Client: The target is an XRE family transcriptional regulator from Methanomicrobiales: MPRKNKAIVRRLMKKGFDARMSKHIKLVFMYNGCDTGIRTWVSHGTKEISDRLLSRMAEQLNLSRQQFLDLIDCRLDEAGLVAVYKEMHLL

The starting nanobody, numbered sequentially, is: QVQLVESGGGLVQTGGSLRLSCAASGRTSSILGMGWFRQAPGKEREFVSSINFIFDITFYANSVKGRFTISRDNAKNTVYLQMNSLKAEDTAVYYCAAGLRERGVGLRESSYAYWGQGTQVTVSS

The two are predicted to dock like this:
């Protein structure tokens, strides 16, 4: 699946993230209507996100690189993400 | 402050079409996205569709995908919901909502700062 900024924003928003606009596009995981503090960001550009940036986004979201890829490639849904975060005691 | 006014609701037979409009006024430059929610009697308000102004990304609830289309007219600060192939289950009060740049936009009603008064859509057989 393509991994341009637009696609990543769309896929994370479908998985319970809100988008906010500042210097960057911030993506914040919301749970029970509350900002969890689990967040990442992408630039405003439309270019493909590099492997280095994907690894940074995974780290910011407290996920392995493979877990993050599963999330944005739609192998991990929102319920699955909630389960991962609960196992980590982040929720 | 942002004000939202819905229009275009009404009574329609199954299989019919309606077009809802939501006109935004006030501090419209602070809006990052707009969406539609609906509430049927005795049910909780649910997401229908939204458009994010970042990349013009559109979202649809699975129950309306392929039948409803959200669009916007940036010059008029207005979003539209074209509703085709209407079913009895689409009967509800439809609410327009707006999310702000700093507060965010999402697929949950809690993401949206401003709301319209609602417009009734009734689909009869």
């Amino acid at each position: 699946m393509p991994r341009k900024n637009k696609a990543i924003v769309r896929r994370l928003m479908k998985k319970g993230f809100d988008a906010r606009m500042s210097k960057h596009i911030k993506l914040v995981f919301m749970y029970n209507g509350c900002d969890t503090g689990i967040r990442t960001w992408v630039s405003h550009g439309t270019k493909e996100i590099s492997d280095r940036l994907l690894s940074r986004m995974a780290e910011q979201l407290n996920l392995s690189r493979q877990q993050f890829l599963d999330l944005i490639d739609c192998r991990l849904d929102e319920a699955g993400l909630v389960a991962v975060y609960k196992e980590m005691h982040l929720l | 402050q942002v004000q939202l006014v819905e229009s275009g609701g009404g009574l329609v037979q199954t299989g019919g079409s309606l077009r809802l409009s939501c006109a935004a006024s006030g501090r419209t430059s602070s809006i990052l996205g707009m969406g539609w929610f609906r509430q049927a009697p005795g049910k909780e308000r649910e997401f229908v569709s939204s458009i994010n102004f970042i990349f013009d990304i559109t979202f649809y609830a699975n129950s309306v995908k392929g039948r409803f289309t959200i669009s916007r007219d940036n010059a008029k600060n207005t979003v539209y919901l074209q509703m085709n192939s209407l079913k009895a289950e689409d009967t509800a009060v439809y609410y327009c909502a707006a999310g702000l740049r700093e507060r965010g936009v999402g697929l949950r009603e809690s993401s949206y700062a401003y709301w319209g008064q609602g417009t009734q859509v009734t689909v009869s057989s």

Consultant: Every structure and outcome here is a computer prediction, with no lab measurement behind it.

Client: Would I54P, in CDR2, be a step backward for this binder?

Consultant: Yes, predicted binding worsens sharply. Binder Ile54 rests against target Met21 and Ile25, and the mutant has no reliable pose. Proline is shorter and restricts the backbone, which this loop may not accommodate.

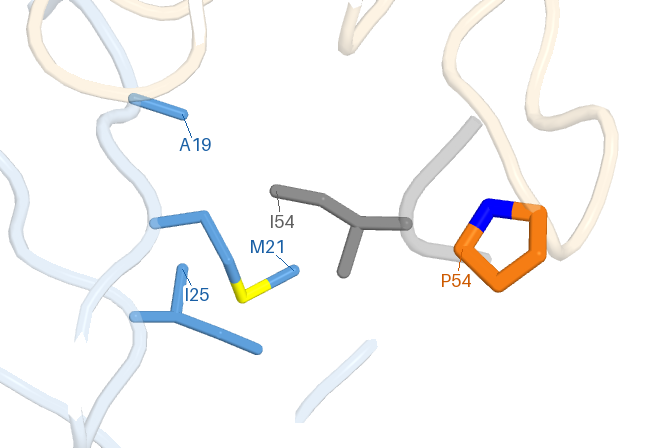
I54P overlaid on the earlier pose, with the old side chain gray, the new orange, and target Ala19, Met21 and Ile25 blue. Here and below, any dashes link polar atoms that lie close in one sampled model; a bond that most other predictions lack is treated as absent in the text.

Client: Say whether N52R and I57L in CDR2, with G104A in CDR3, raise binding.

Consultant: They don't; predicted binding plunges. Originally, binder Ile57 lies against target Lys6, Val9 and Arg10, while binder Asn52 and Gly104 only graze the surface. The mutant cannot be placed confidently. Arginine may fit poorly beside nonpolar target Val9 and Met13, but its effect isn't isolated.

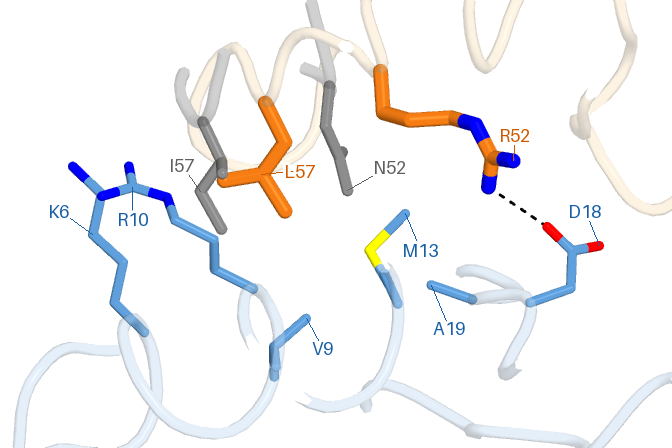
I57L and N52R, with target Lys6, Val9, Arg10 and Met13.

Client: Up, down, or flat: binding after L32F in CDR1, F55W in CDR2, and R103S and L107M in CDR3?

Consultant: Far down in the prediction, with no dependable pose. The original residues all make contact, notably binder Phe55 among target Asn5, Lys6, Ile25 and His44. Tryptophan may crowd that site, though any of the edits could be responsible.

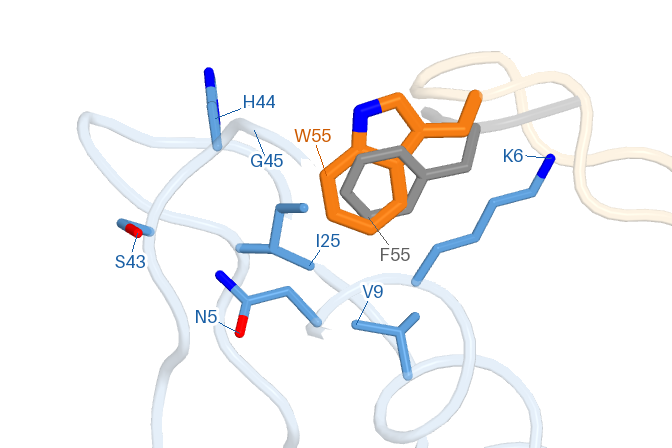
F55W, with target Asn5, Lys6, Ile25 and His44.

Client: Would S111N, in CDR3, be a step backward?

Consultant: Yes, a large predicted one. Binder Ser111 hydrogen-bonds to target Asp18, whereas the mutant finds no convincing placement. The longer amide may be unable to reproduce the small hydroxyl's geometry.

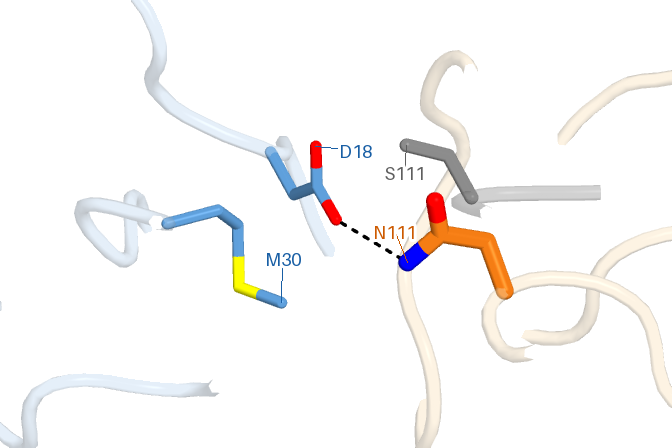
S111N, with target Asp18 and Met30.

Client: Say whether F53L and F55L in CDR2, with V105G in CDR3, raise binding.

Consultant: They don't; expected binding falls steeply, so the start remains the running best. Binder position 53 makes no consistent contact either way, and Leu55 still reaches target Ile25. However, backbone hydrogen bonds vanish between binder 105 and target Ala19, and between binder Arg101 and target Met21. Flexible glycine may loosen CDR3's pairing with that strand.

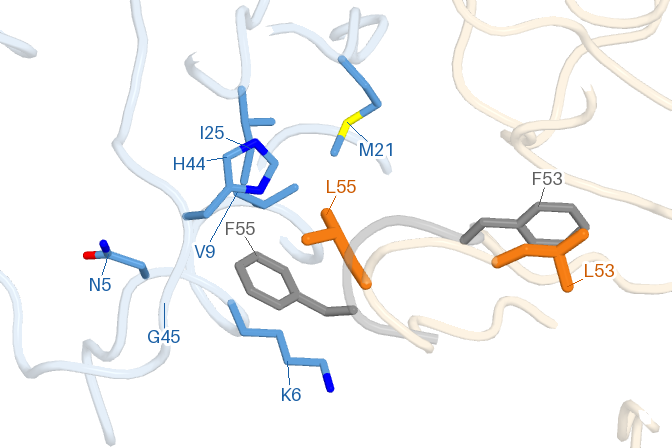
F55L and F53L, with target Lys6, Met21 and Ile25.

Client: Up, down, or flat after N52F, I54P, F55L and V105Y?

Consultant: Up, as predicted binding goes, and this becomes the running best. Binder Phe52 packs against target Val9, Ala19 and Ile25, plausibly filling a hydrophobic patch that asparagine hardly reaches. Binder Leu55 keeps phenylalanine's partners and adds a backbone hydrogen bond to target Lys6. Binder Tyr105 preserves the strand pairing and meets target Met13. Meanwhile, binder Pro54 makes only light contact, and Arg103 loses its bond to target Arg20. No edit earns sole credit, but proline's earlier cost evidently depends on context.

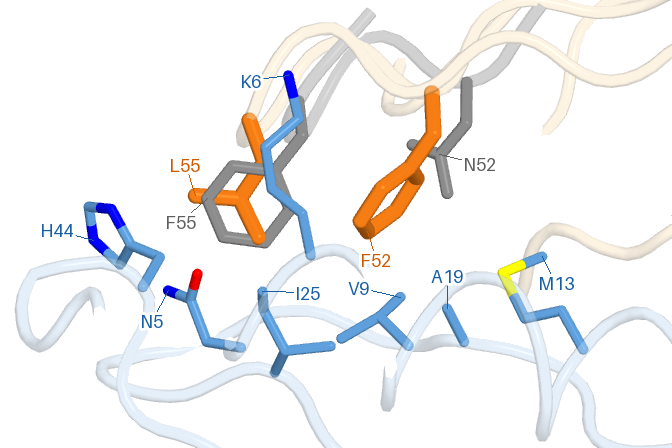
F55L and N52F, with target Lys6, Val9, Ala19 and Ile25.

Client: Would F52Y set this design back?

Consultant: Yes, modelled binding worsens greatly. The ring keeps its partners and adds target Met13, while binder Leu55 leaves target Asn5. Those contacts hardly explain the drop; burying a hydroxyl in a nonpolar patch may be costly.

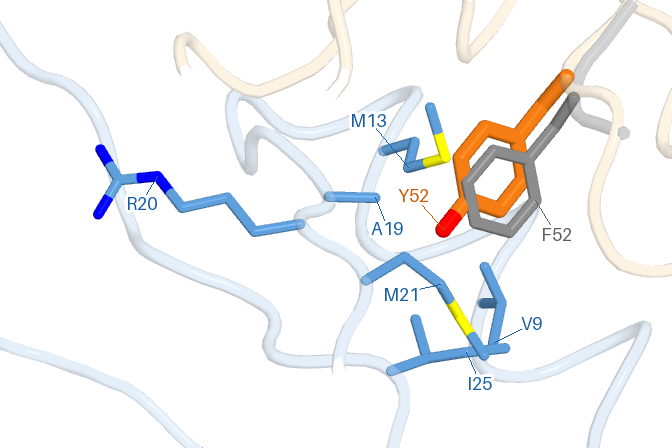
F52Y, with target Val9, Met13, Ala19 and Ile25.

Client: Say whether G104L, Y105V and L107Q, all in CDR3, raise binding.

Consultant: They do in the prediction, and all carry forward. Binder Leu104 covers target Asp18, Ala19, Arg20 and Val28, where glycine offers little. Binder Val105 gives up target Met13 but retains the strand pairing, and binder Gln107 trades packing against target Met13 and Lys14 for a bond to the Met13 backbone. Elsewhere, binder Pro54 settles closer and Arg108 gains a salt bridge to target Asp18, although binder Thr58 and Arg101 lose hydrogen bonds. The added packing may outweigh those losses.

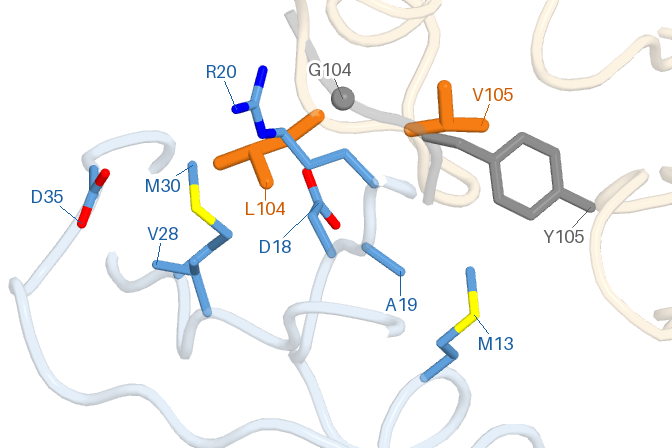
G104L and Y105V, with target Met13, Asp18, Ala19, Arg20 and Val28.

Client: Up, down, or flat after Q107L?

Consultant: Predicted binding goes up, giving a new running best. The restored leucine drops the bond to target Met13 and leans on target Lys14, whose long hydrocarbon stem probably suits a nonpolar neighbour. Binder Arg108 also switches its salt bridge from target Asp18 to Glu78. A favorable combination can thus hide an unfavorable edit.

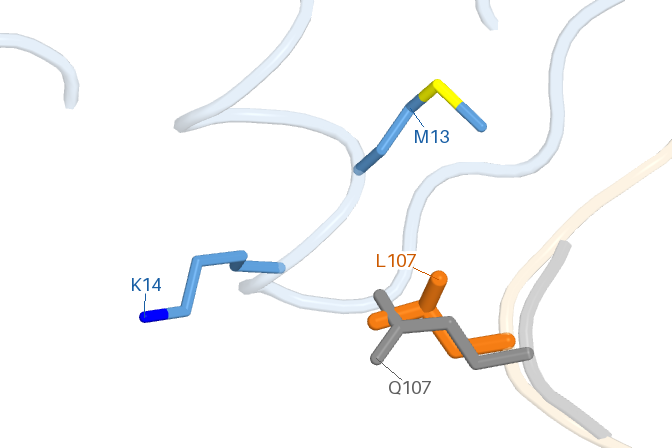
Q107L, with target Met13 and Lys14.

Client: Would L104N be a step backward?

Consultant: Yes, computed binding worsens. Asparagine still meets target Asp18 and Val28 but loses Ala19 and Arg20. It may be partly burying a polar amide without a compensating hydrogen bond.

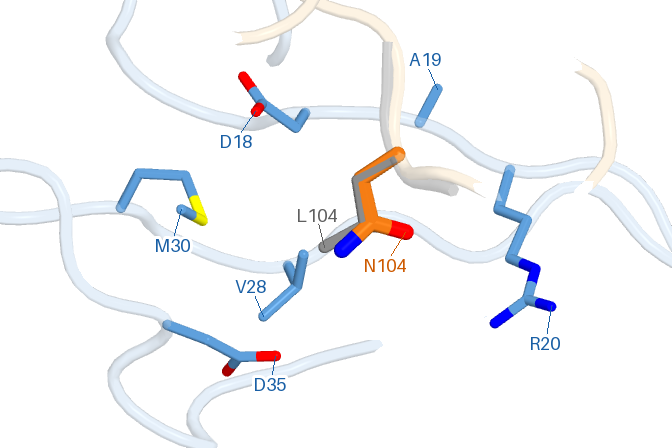
L104N, with target Asp18, Ala19, Arg20 and Val28.

Client: Say whether L55I, R103Q, L104M and V105P raise binding.

Consultant: They don't; predicted binding is far lower. Proline lacks a backbone NH, and the bond to target Ala19 moves from binder 105 to Met104, suggesting a shifted loop. Binder Ile55 loses target Asn5, binder Gln103 has no lasting contact, and binder Phe52 leaves target Val9 and Met13. The edits' shares can't be separated.

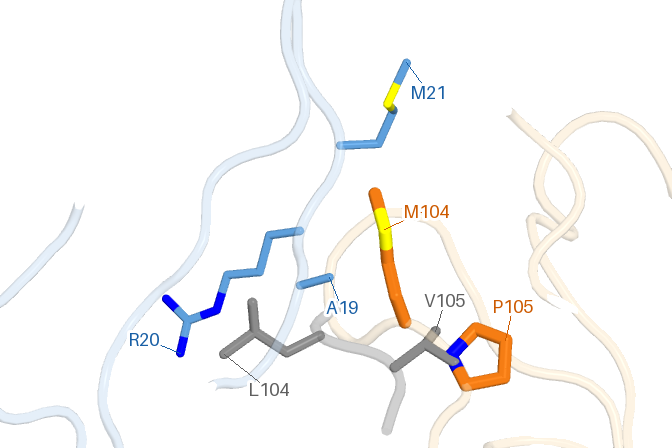
L104M and V105P, with the earlier binder overlaid on the new pose beside target Ala19, Arg20 and Met21.

Client: Up, down, or flat after P54Y and F59Y in CDR2, with R101N and R103T in CDR3?

Consultant: Down, the prediction says. Binder Tyr54, Tyr59 and Asn101 form hydrogen bonds to target Asn5, Arg10 and Met21 respectively, while binder Thr103 loses arginine's faint contact. But binder 59 stops packing against target Met13, and binder Phe52 and Leu55 both leave target Ile25. The new bonds seemingly fail to repay the lost hydrophobic fit.

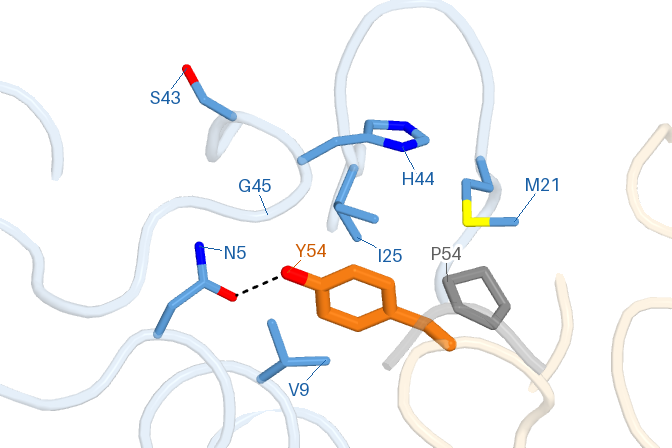
P54Y, with target Asn5, Val9, Met21 and Ile25.

Client: Would L32D be a step backward?

Consultant: No, the prediction is more like standing still, and the edit isn't kept. Binder 32 exchanges packing against target Arg20 for a hydrogen bond to the target Met21 backbone. Binder Arg101 and Ser111 also gain hydrogen bonds, perhaps balancing the trade.

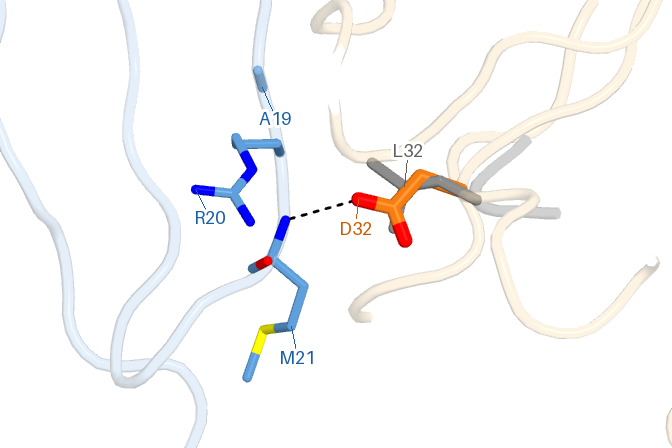
L32D, with target Ala19, Arg20 and Met21.

Client: Say whether L55E, L104V and S111K raise binding.

Consultant: They don't; modelled binding drops severely, leaving no trustworthy pose. Both leucines are well packed beforehand, while binder Ser111 just brushes target Asp18. Placing glutamate's charge against target Ile25 is a plausible cause, though it isn't tested alone.

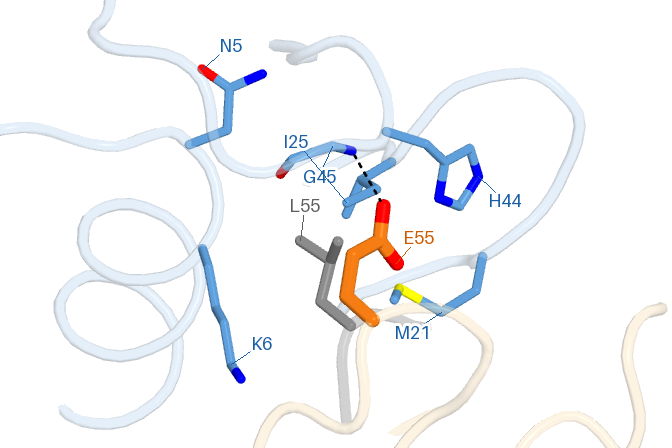
L55E, with target Asn5, Lys6, Ile25 and His44.

Client: Up, down, or flat after I57L, plus L100V and L104G in CDR3?

Consultant: Predicted binding is flat, so the running best stands. Binder Leu57 keeps isoleucine's partners, and position 100 makes no regular contact before or after. Binder Gly104 surrenders leucine's packing and Pro54 loosens, but new contacts, including binder Leu32 with target Met21 and binder Leu55 with target Val9, may compensate. In this combination, binder Leu104 appears dispensable.

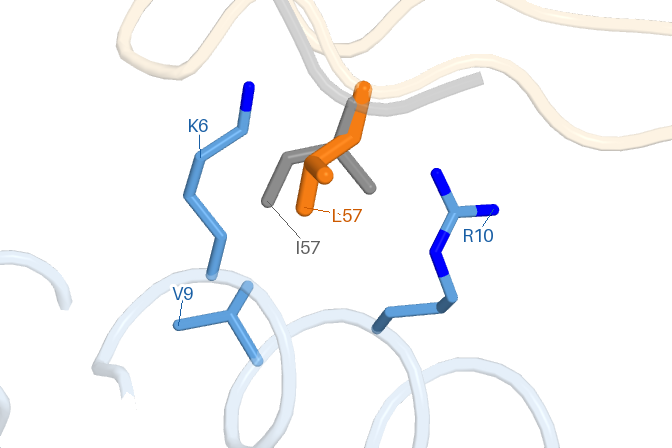
I57L, with target Lys6, Val9 and Arg10.

Client: Would P54L together with I57L, L100V and L104G be a step backward?

Consultant: Yes, expected binding falls below the running best. Only P54L distinguishes this mutant from the previous one, which points to that edit. Binder Leu54 touches target Met21, Ile25 and His44, so missing contact doesn't explain it. Proline may now help shape CDR2.

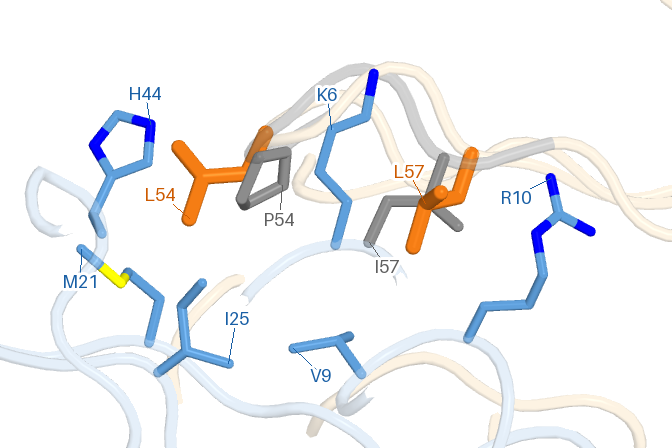
I57L and P54L, with target Val9, Arg10, Met21, Ile25 and His44.

Client: Which design comes out best overall?

Consultant: The one reached with Q107L, predicted to bind far better than the start. Its net edits are N52F, I54P, F55L and G104L: QVQLVESGGGLVQTGGSLRLSCAASGRTSSILGMGWFRQAPGKEREFVSSIFFPLDITFYANSVKGRFTISRDNAKNTVYLQMNSLKAEDTAVYYCAAGLRERLVGLRESSYAYWGQGTQVTVSS

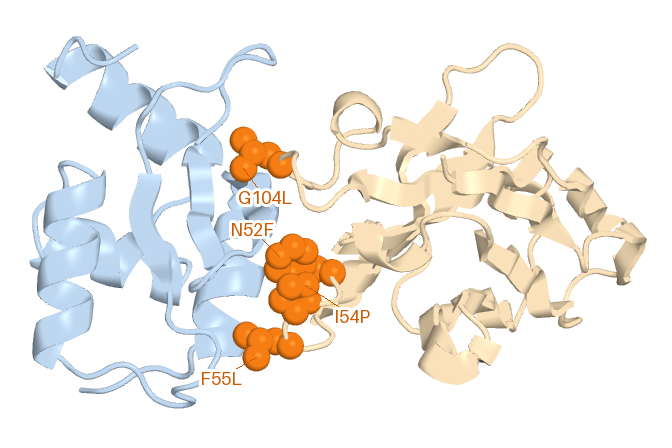
The final complex, with the target pale blue, the binder pale orange, and side chains differing from the start as orange spheres.

Client: What does this target want from a binder?

Consultant: The predictions favor a hydrophobic CDR2. Binder Phe52 covers target Val9, Met13, Ala19 and Ile25, with binder Leu55, Ile57 and Phe59 along the helix. Binder Pro54 is favored only alongside its accompanying edits.

In CDR3, they favor binder Val105 pairing its backbone with target Ala19, nonpolar binder Leu107 against target Lys14, and positive binder Arg108 near target Glu78. At binder 104, leucine beats asparagine, though glycine can pass in combination.

They argue against tyrosine at binder 52, glutamine at 107 and, in the starting design, asparagine at 111. Less certainly, since those edits come in groups, they disfavor charge at binder 52 or 55, glycine or proline at 105, and sacrificing hydrophobic packing for extra hydrogen bonds.